The target is the FZ domain of Frizzled-2 from Caenorhabditis elegans.

Target sequence: GKRQKCEQITIPLCKGIGYNMTSFPNSYGHEKQEEAGLEVHQFYPLVEVGCFQHLKFFLCTMYTPICQENYDKPILPCMELCVEARSKCSPIMAKYGFRWPETLSCEALPKMSDQMSTGNICAAP

Starting nanobody, numbered sequentially along the chain: QLQLVETGGGLVKPGGSLRLSCVVSGFLLSNWFMAWVRQAPGKELEWVSSILPVGGPIYYEDSVKGRFTISTDNAKNTLYLQMSSLKPEDTAVYYCARSFGLGRNSLKAFDHWGQGTQVTVSS

This is the structural model for those sequences.
Amino acid sequence: GKRQKCEQITIPLCKGIGYNMTSFPNSYGHEKQEEAGLEVHQFYPLVEVGCFQHLKFFLCTMYTPICQENYDKPILPCMELCVEARSKCSPIMAKYGFRWPETLSCEALPKMSDQMSTGNICAAP
Amino acid sequence: QLQLVETGGGLVKPGGSLRLSCVVSGFLLSNWFMAWVRQAPGKELEWVSSILPVGGPIYYEDSVKGRFTISTDNAKNTLYLQMSSLKPEDTAVYYCARSFGLGRNSLKAFDHWGQGTQVTVSS
Repeated sequence: GKRQKCEQITIPLCKGIGYNMTSFPNSYGHEKQEEAGLEVHQFYPLVEVGCFQHLKFFLCTMYTPICQENYDKPILPCMELCVEARSKCSPIMAKYGFRWPETLSCEALPKMSDQMSTGNICAAP
Repeated sequence: QLQLVETGGGLVKPGGSLRLSCVVSGFLLSNWFMAWVRQAPGKELEWVSSILPVGGPIYYEDSVKGRFTISTDNAKNTLYLQMSSLKPEDTAVYYCARSFGLGRNSLKAFDHWGQGTQVTVSS
């Protein structure tokens, strides 16, 4: 069968998060991890304040999606994880003048509740 | 207890140079946007420069481009501003600040500030 070409995660934010393999291009059109790193590292302050215990995992599955060689597409976070991240982190973002970014929109993400009916696996911590 | 402590200000003649330092404690400087912001006598706060030390971009206010250089020493948890070709218009109190974001258009993103260091450019 057709297998994804998985590569080891090299960007600092996403090391040690419970998976090691990713694939590119990602859903943002980044061709290399270095491009994704430039964007996702801007969230370091938000991760540091600890608004949501799984924020790092959520961000990393968006930018360095899980790659499994026996599955034919990257694995993105479940919509439910995104909604929880948005709910818990939007208040502190708003305090400092930021809105939840459109690049982290939850609407297009697969629902955990729909995995069996759609066949689309999504990531949850 | 987060602390940001600026040093290196002083009196310098036009055309001269100074290097400002900001030693931070209580957080890892490399994980935050860091900025220099200044306030000239009788004026509002003016953003000068920002850096995201973990390898992010560096930005400067137009009037200081080519004359000022922002940098960090992550091992010493220290932010720097190298100022050269100084003009009387650069006279200000210079503040080091920690930010959730770039801060170019709004100071709302800054959550912690140093006490400032005075720079005076005068003949």

All structures here are predicted, and every outcome is computed from the modelled interface rather than measured.

## Round 1: F33W and N105R

The binder substitutions F33W in CDR1 and N105R in CDR3 are computed to be strongly unfavorable. The larger ring at position 33 still rests on target Q42, and position 105 has no stable target contact before or after. Nearby, binder N31 loses its hydrogen bond to target E48, while binder W32 gains one and leaves target V49. Tryptophan may be displacing CDR1, although its effect is not separated from that of N105R. The starting sequence remains the working design.

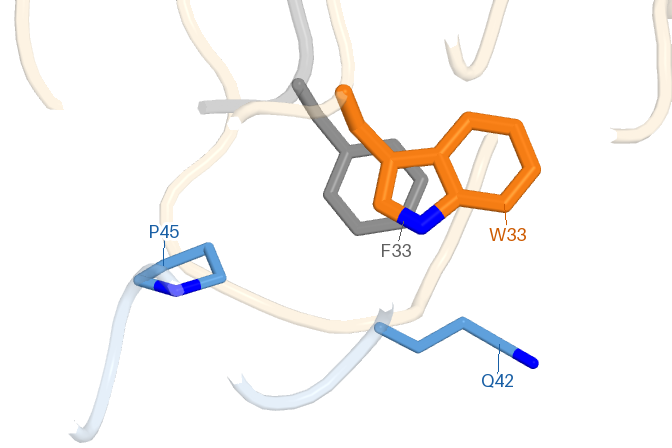
F33W is shown with target Q42 and P45, with the old side chain in gray, the new one in orange and target residues in blue. Throughout, dashed lines are the polar contacts of just the one model drawn; only those that persist from model to model count as bonds in the text.

## Round 2: V54S, G101E and D111F

Combining V54S in CDR2 with G101E and D111F in CDR3 is probably unfavorable in the calculation. Binder S54 keeps the valine's partners, target H41 and Y44, but offers their rings less nonpolar surface. Binder E101 brings a charge against target F98, which glycine only grazed, and F111 replaces aspartate against target Y96. CDR1 also loses contacts with target Y44, E48 and V49. Any of these changes could carry a cost, and none is kept.

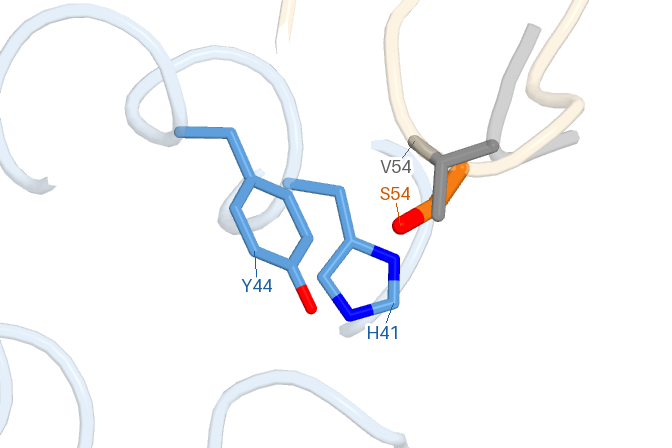
V54S is shown with target H41 and Y44.

## Round 3: W32V and A109K

With W32V in CDR1 and A109K in CDR3, the modelled interface deteriorates sharply. In the working design, binder W32 spans target P45, E48 and V49, and binder A109 touches target F98. The variant cannot be placed reliably, so its contacts are unknown. Losing a broad aromatic surface and adding a charge beside a phenyl ring are both plausible causes. The pair is dropped.

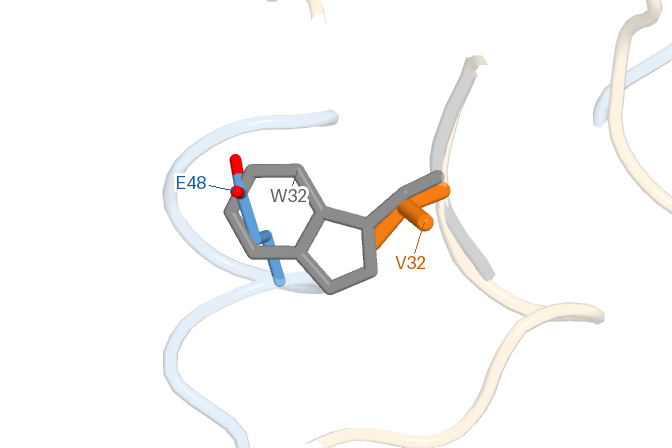
W32V is shown with target E48, with the old binder superimposed on the new pose.

## Round 4: W32N, L52S and A109Y

Together, W32N, L52S and A109Y are expected to reduce affinity greatly. Small polar residues replace the CDR1 tryptophan and the CDR2 leucine that meets target Q42, while a bulky ring replaces the alanine next to target F98. Again, no dependable binding orientation emerges. This round and the previous one both remove binder W32, which suggests an anchoring role without isolating it. The working design is unchanged.

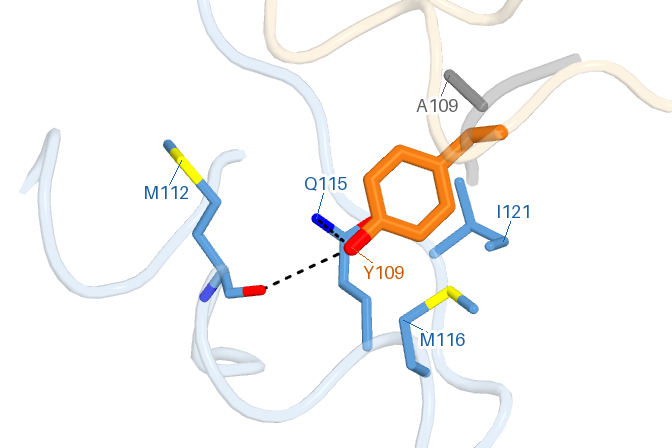
A109Y is shown with target M112, Q115, M116 and I121, with the old binder superimposed on the new pose.

## Round 5: A109V

The single CDR3 substitution A109V is favored by the calculation. Like alanine, valine lies against target F98, and its additional methyl groups probably cover that ring more fully without demanding much room. Elsewhere, binder L52 gains contact with target H41. A109V enters the working design.

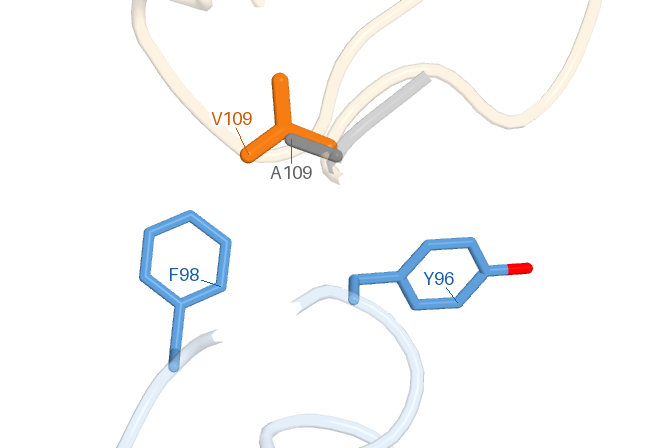
A109V is shown with target Y96 and F98.

## Round 6: G55V and K108R

Adding G55V in CDR2 and K108R in CDR3 leaves predicted affinity about the same. Where glycine only brushed target L38, binder V55 reaches target P12 and H41. Binder R108 retains the lysine's contacts with target Y96 and G97 and adds hydrogen bonds to the backbone of target A94 and K95. The contacts do not explain why these additions bring no gain. Neither substitution is carried forward.

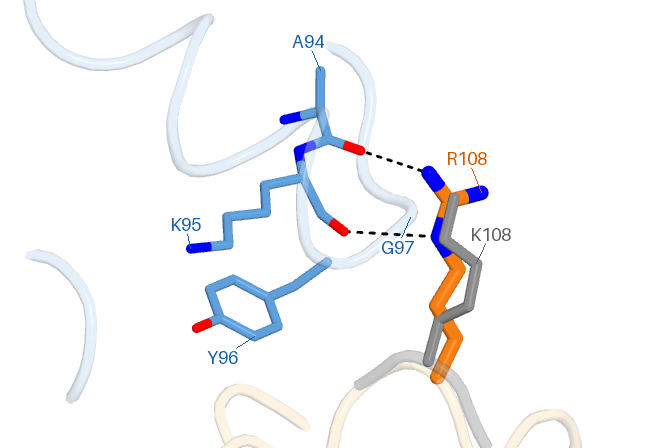
K108R is shown with target A94, K95, Y96 and G97.

## Round 7: G55T and D111F

The pair G55T and D111F is computed to be roughly neutral. Binder T55 makes only glancing contact with target L38 and H41, little more than glycine offered. Binder F111 sits against target Y96 as aspartate did, so this contact may not depend on a negative charge, although opposing effects of the two substitutions cannot be excluded. The working design keeps G55 and D111.

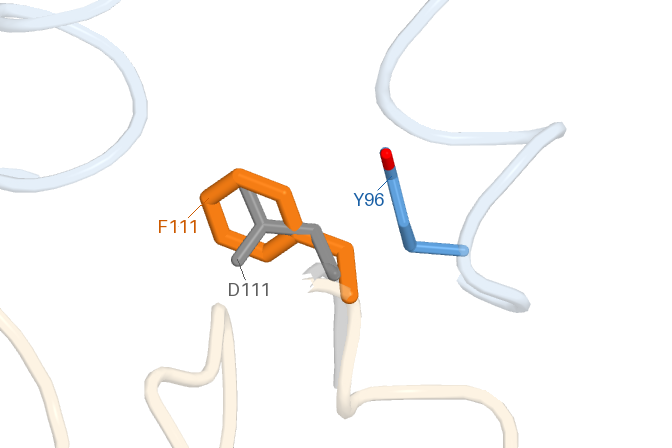
D111F is shown with target Y96.

## Round 8: K108R

On its own, K108R is neither favored nor disfavored by the calculation. The guanidinium group again donates hydrogen bonds to the backbone of target A94 and K95, while binder V54 loses contact with target H41. Such bonds often replace ones made to water, which may explain why they offer no clear advantage here. Lysine stays in the working design.

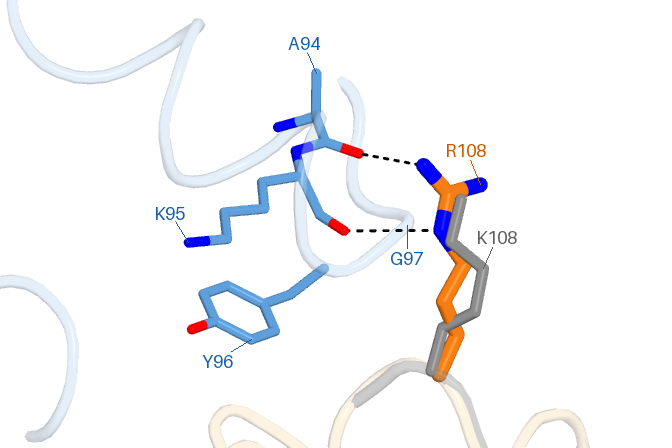
K108R is shown beside the target segment from A94 to G97.

## Round 9: G55V and P57Q

The CDR2 substitutions G55V and P57Q are expected to enhance affinity. Binder V55 again supplies nonpolar surface to target P12 and H41. Binder Q57 lightly touches target G37, L38 and H41, whereas proline had no consistent partner. Binder L52 also gains target Y44, and F100 gains target I92, although V54 leaves target H41.

Because G55V brought no gain alongside K108R, the benefit may come from P57Q or from the combination, perhaps because removing proline lets the loop settle against the target helix. Both substitutions join A109V in the working design.

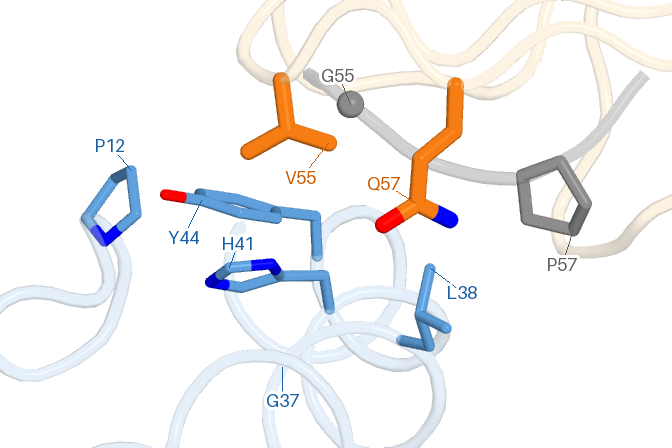
G55V and P57Q are shown with target P12, G37, L38, H41 and Y44.

## Round 10: N31H, G56N and K108R

With N31H, G56N and K108R, one in each CDR, the modelled interface improves. Binder H31 preserves the asparagine's hydrogen bond to target E48 and adds one to target Y44. An imidazole suits this site because it offers both a flat ring and polar nitrogens. Position 56 remains without a stable contact.

Binder K108 only skims target Y96 in the working design, whereas R108 lies along target Y96 and G97 and bonds to the backbone of A94 and K95. Arginine may therefore matter more than it did earlier, but this round cannot apportion the gain. All three substitutions are carried forward.

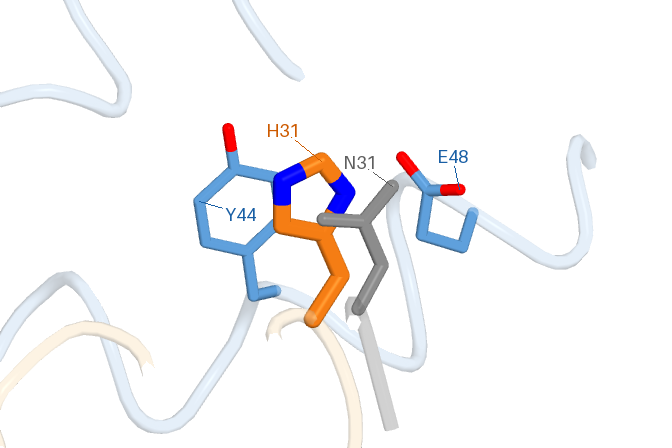
N31H is shown with target Y44 and E48.

## Round 11: V54M and V109Y

V54M in CDR2 and V109Y in CDR3 are strongly disfavored by the calculation. Binder M54 keeps target P12 and Y44 but loses H41, and binder Y109 remains against target F98. The hydrogen bond from binder H31 to target Y44 disappears. Both substitutions enlarge a compact side chain, so crowding at either site is a reasonable inference. Both valines are retained.

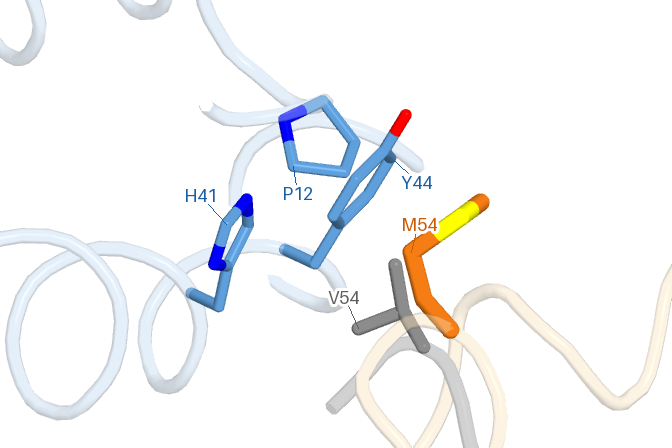
V54M is shown with target P12, H41 and Y44.

## Round 12: V55H

V55H in CDR2 is expected to have little effect on affinity. Valine contacts target H41, while histidine also hydrogen bonds to it and extends to target G37 and L38. The cost of burying a polar ring, or the accompanying loss of the bond between binder H31 and target Y44, may offset these additions. The working design keeps V55.

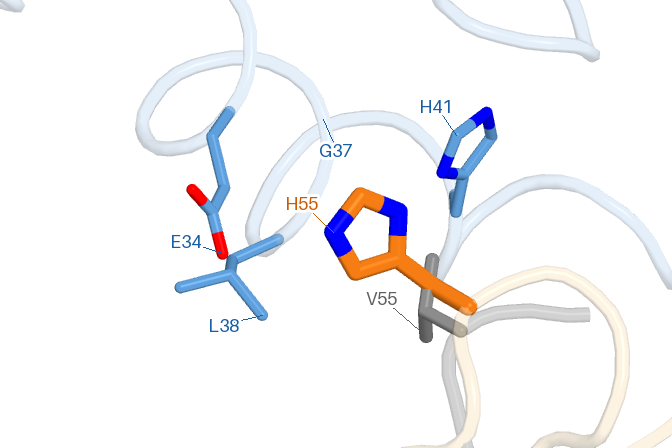
V55H is shown with target E34, G37, L38 and H41.

## Round 13: H31S

The CDR1 substitution H31S is computed to be unfavorable. Serine still touches target E48 but loses contact with target Y44 and makes neither of the histidine's hydrogen bonds, probably because it is too short to bridge these residues. Binder R108 also loses its bond to the backbone of target K95. As a lone substitution, this supports a contribution from binder H31, which is kept.

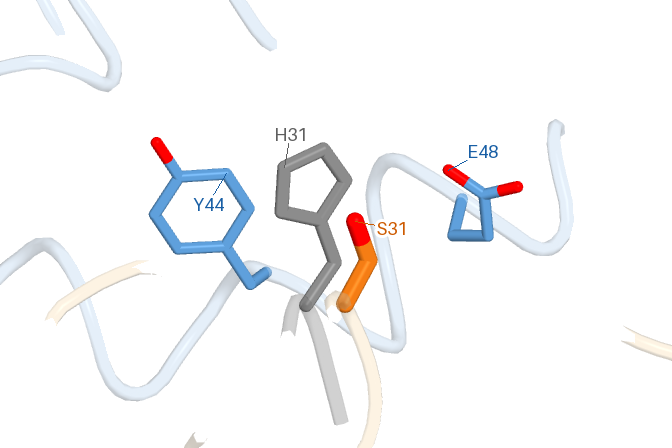
H31S is shown with target Y44 and E48.

## Round 14: F33A, R108K and V109A

When F33A is combined with the reversions R108K and V109A, the modelled interface deteriorates greatly. Binder A33 gives up target Q42 and only grazes target P45, and binder K108 lacks the arginine's backbone bonds. Binder A109 still meets target F98 and gains a backbone-to-backbone hydrogen bond with target Y96, but binder H31 loses its hold on target Y44. The result agrees with the earlier preference for valine at 109, although the individual costs are unresolved. None of the substitutions is adopted.

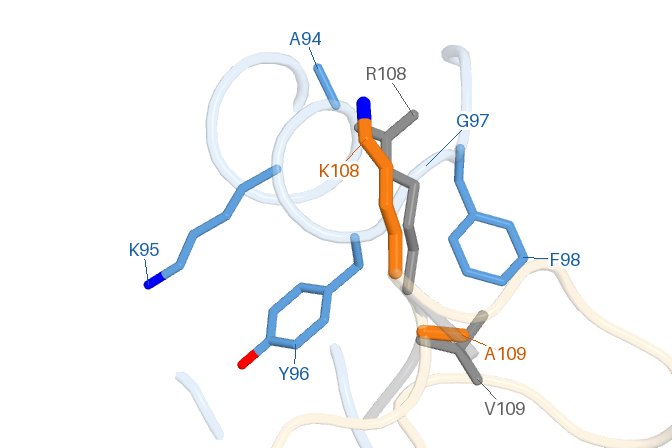
R108K and V109A are shown with target A94, K95, Y96, G97 and F98.

## Final design

The best design is the one from round 10, carrying N31H, G55V, G56N, P57Q, K108R and A109V. The calculation strongly favors it over the starting nanobody, and its interface is predicted with confidence.

Final sequence: QLQLVETGGGLVKPGGSLRLSCVVSGFLLSHWFMAWVRQAPGKELEWVSSILPVVNQIYYEDSVKGRFTISTDNAKNTLYLQMSSLKPEDTAVYYCARSFGLGRNSLRVFDHWGQGTQVTVSS

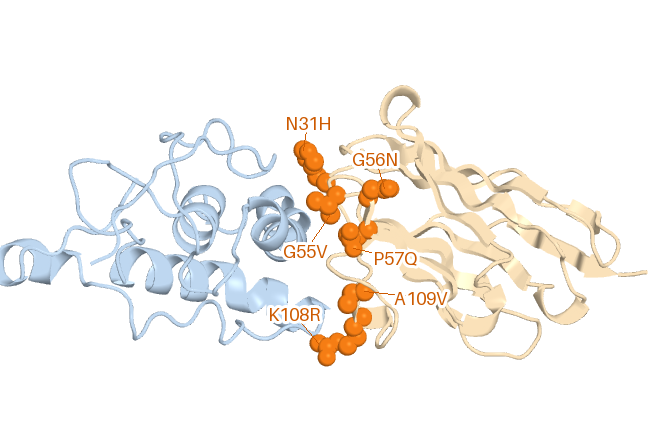
The final complex is shown with the target in pale blue, the binder in pale orange and the side chains that differ from the start as orange spheres.

## What the predictions favor

Along the target helix from L38 to V49, the predictions favor a binder that combines ring surfaces with well-placed polar groups. Histidine at binder position 31 bridges target Y44 and E48. Aromatic W32 covers target P45 and E48, and F33 meets target Q42. In CDR2, aliphatic L52, V54 and V55 surround target H41, and Q57 reaches target L38. Position 55 also tolerates histidine.

At the target's aromatic patch, Y96 and F98, the clearest preference is for valine over alanine at binder position 109. Binder F100, which is never varied, links this patch to target P45, V49 and I92. Arginine at binder position 108 can bond to the neighboring target backbone, although it is neutral when introduced alone.

The predictions argue against serine at binder position 31. On the weaker evidence of combined substitutions, they also disfavor replacing W32 with a small residue, enlarging or truncating F33, placing methionine or probably serine at 54, and placing lysine or tyrosine at 109. Added hydrogen bonds alone do not reliably enhance predicted affinity for this target.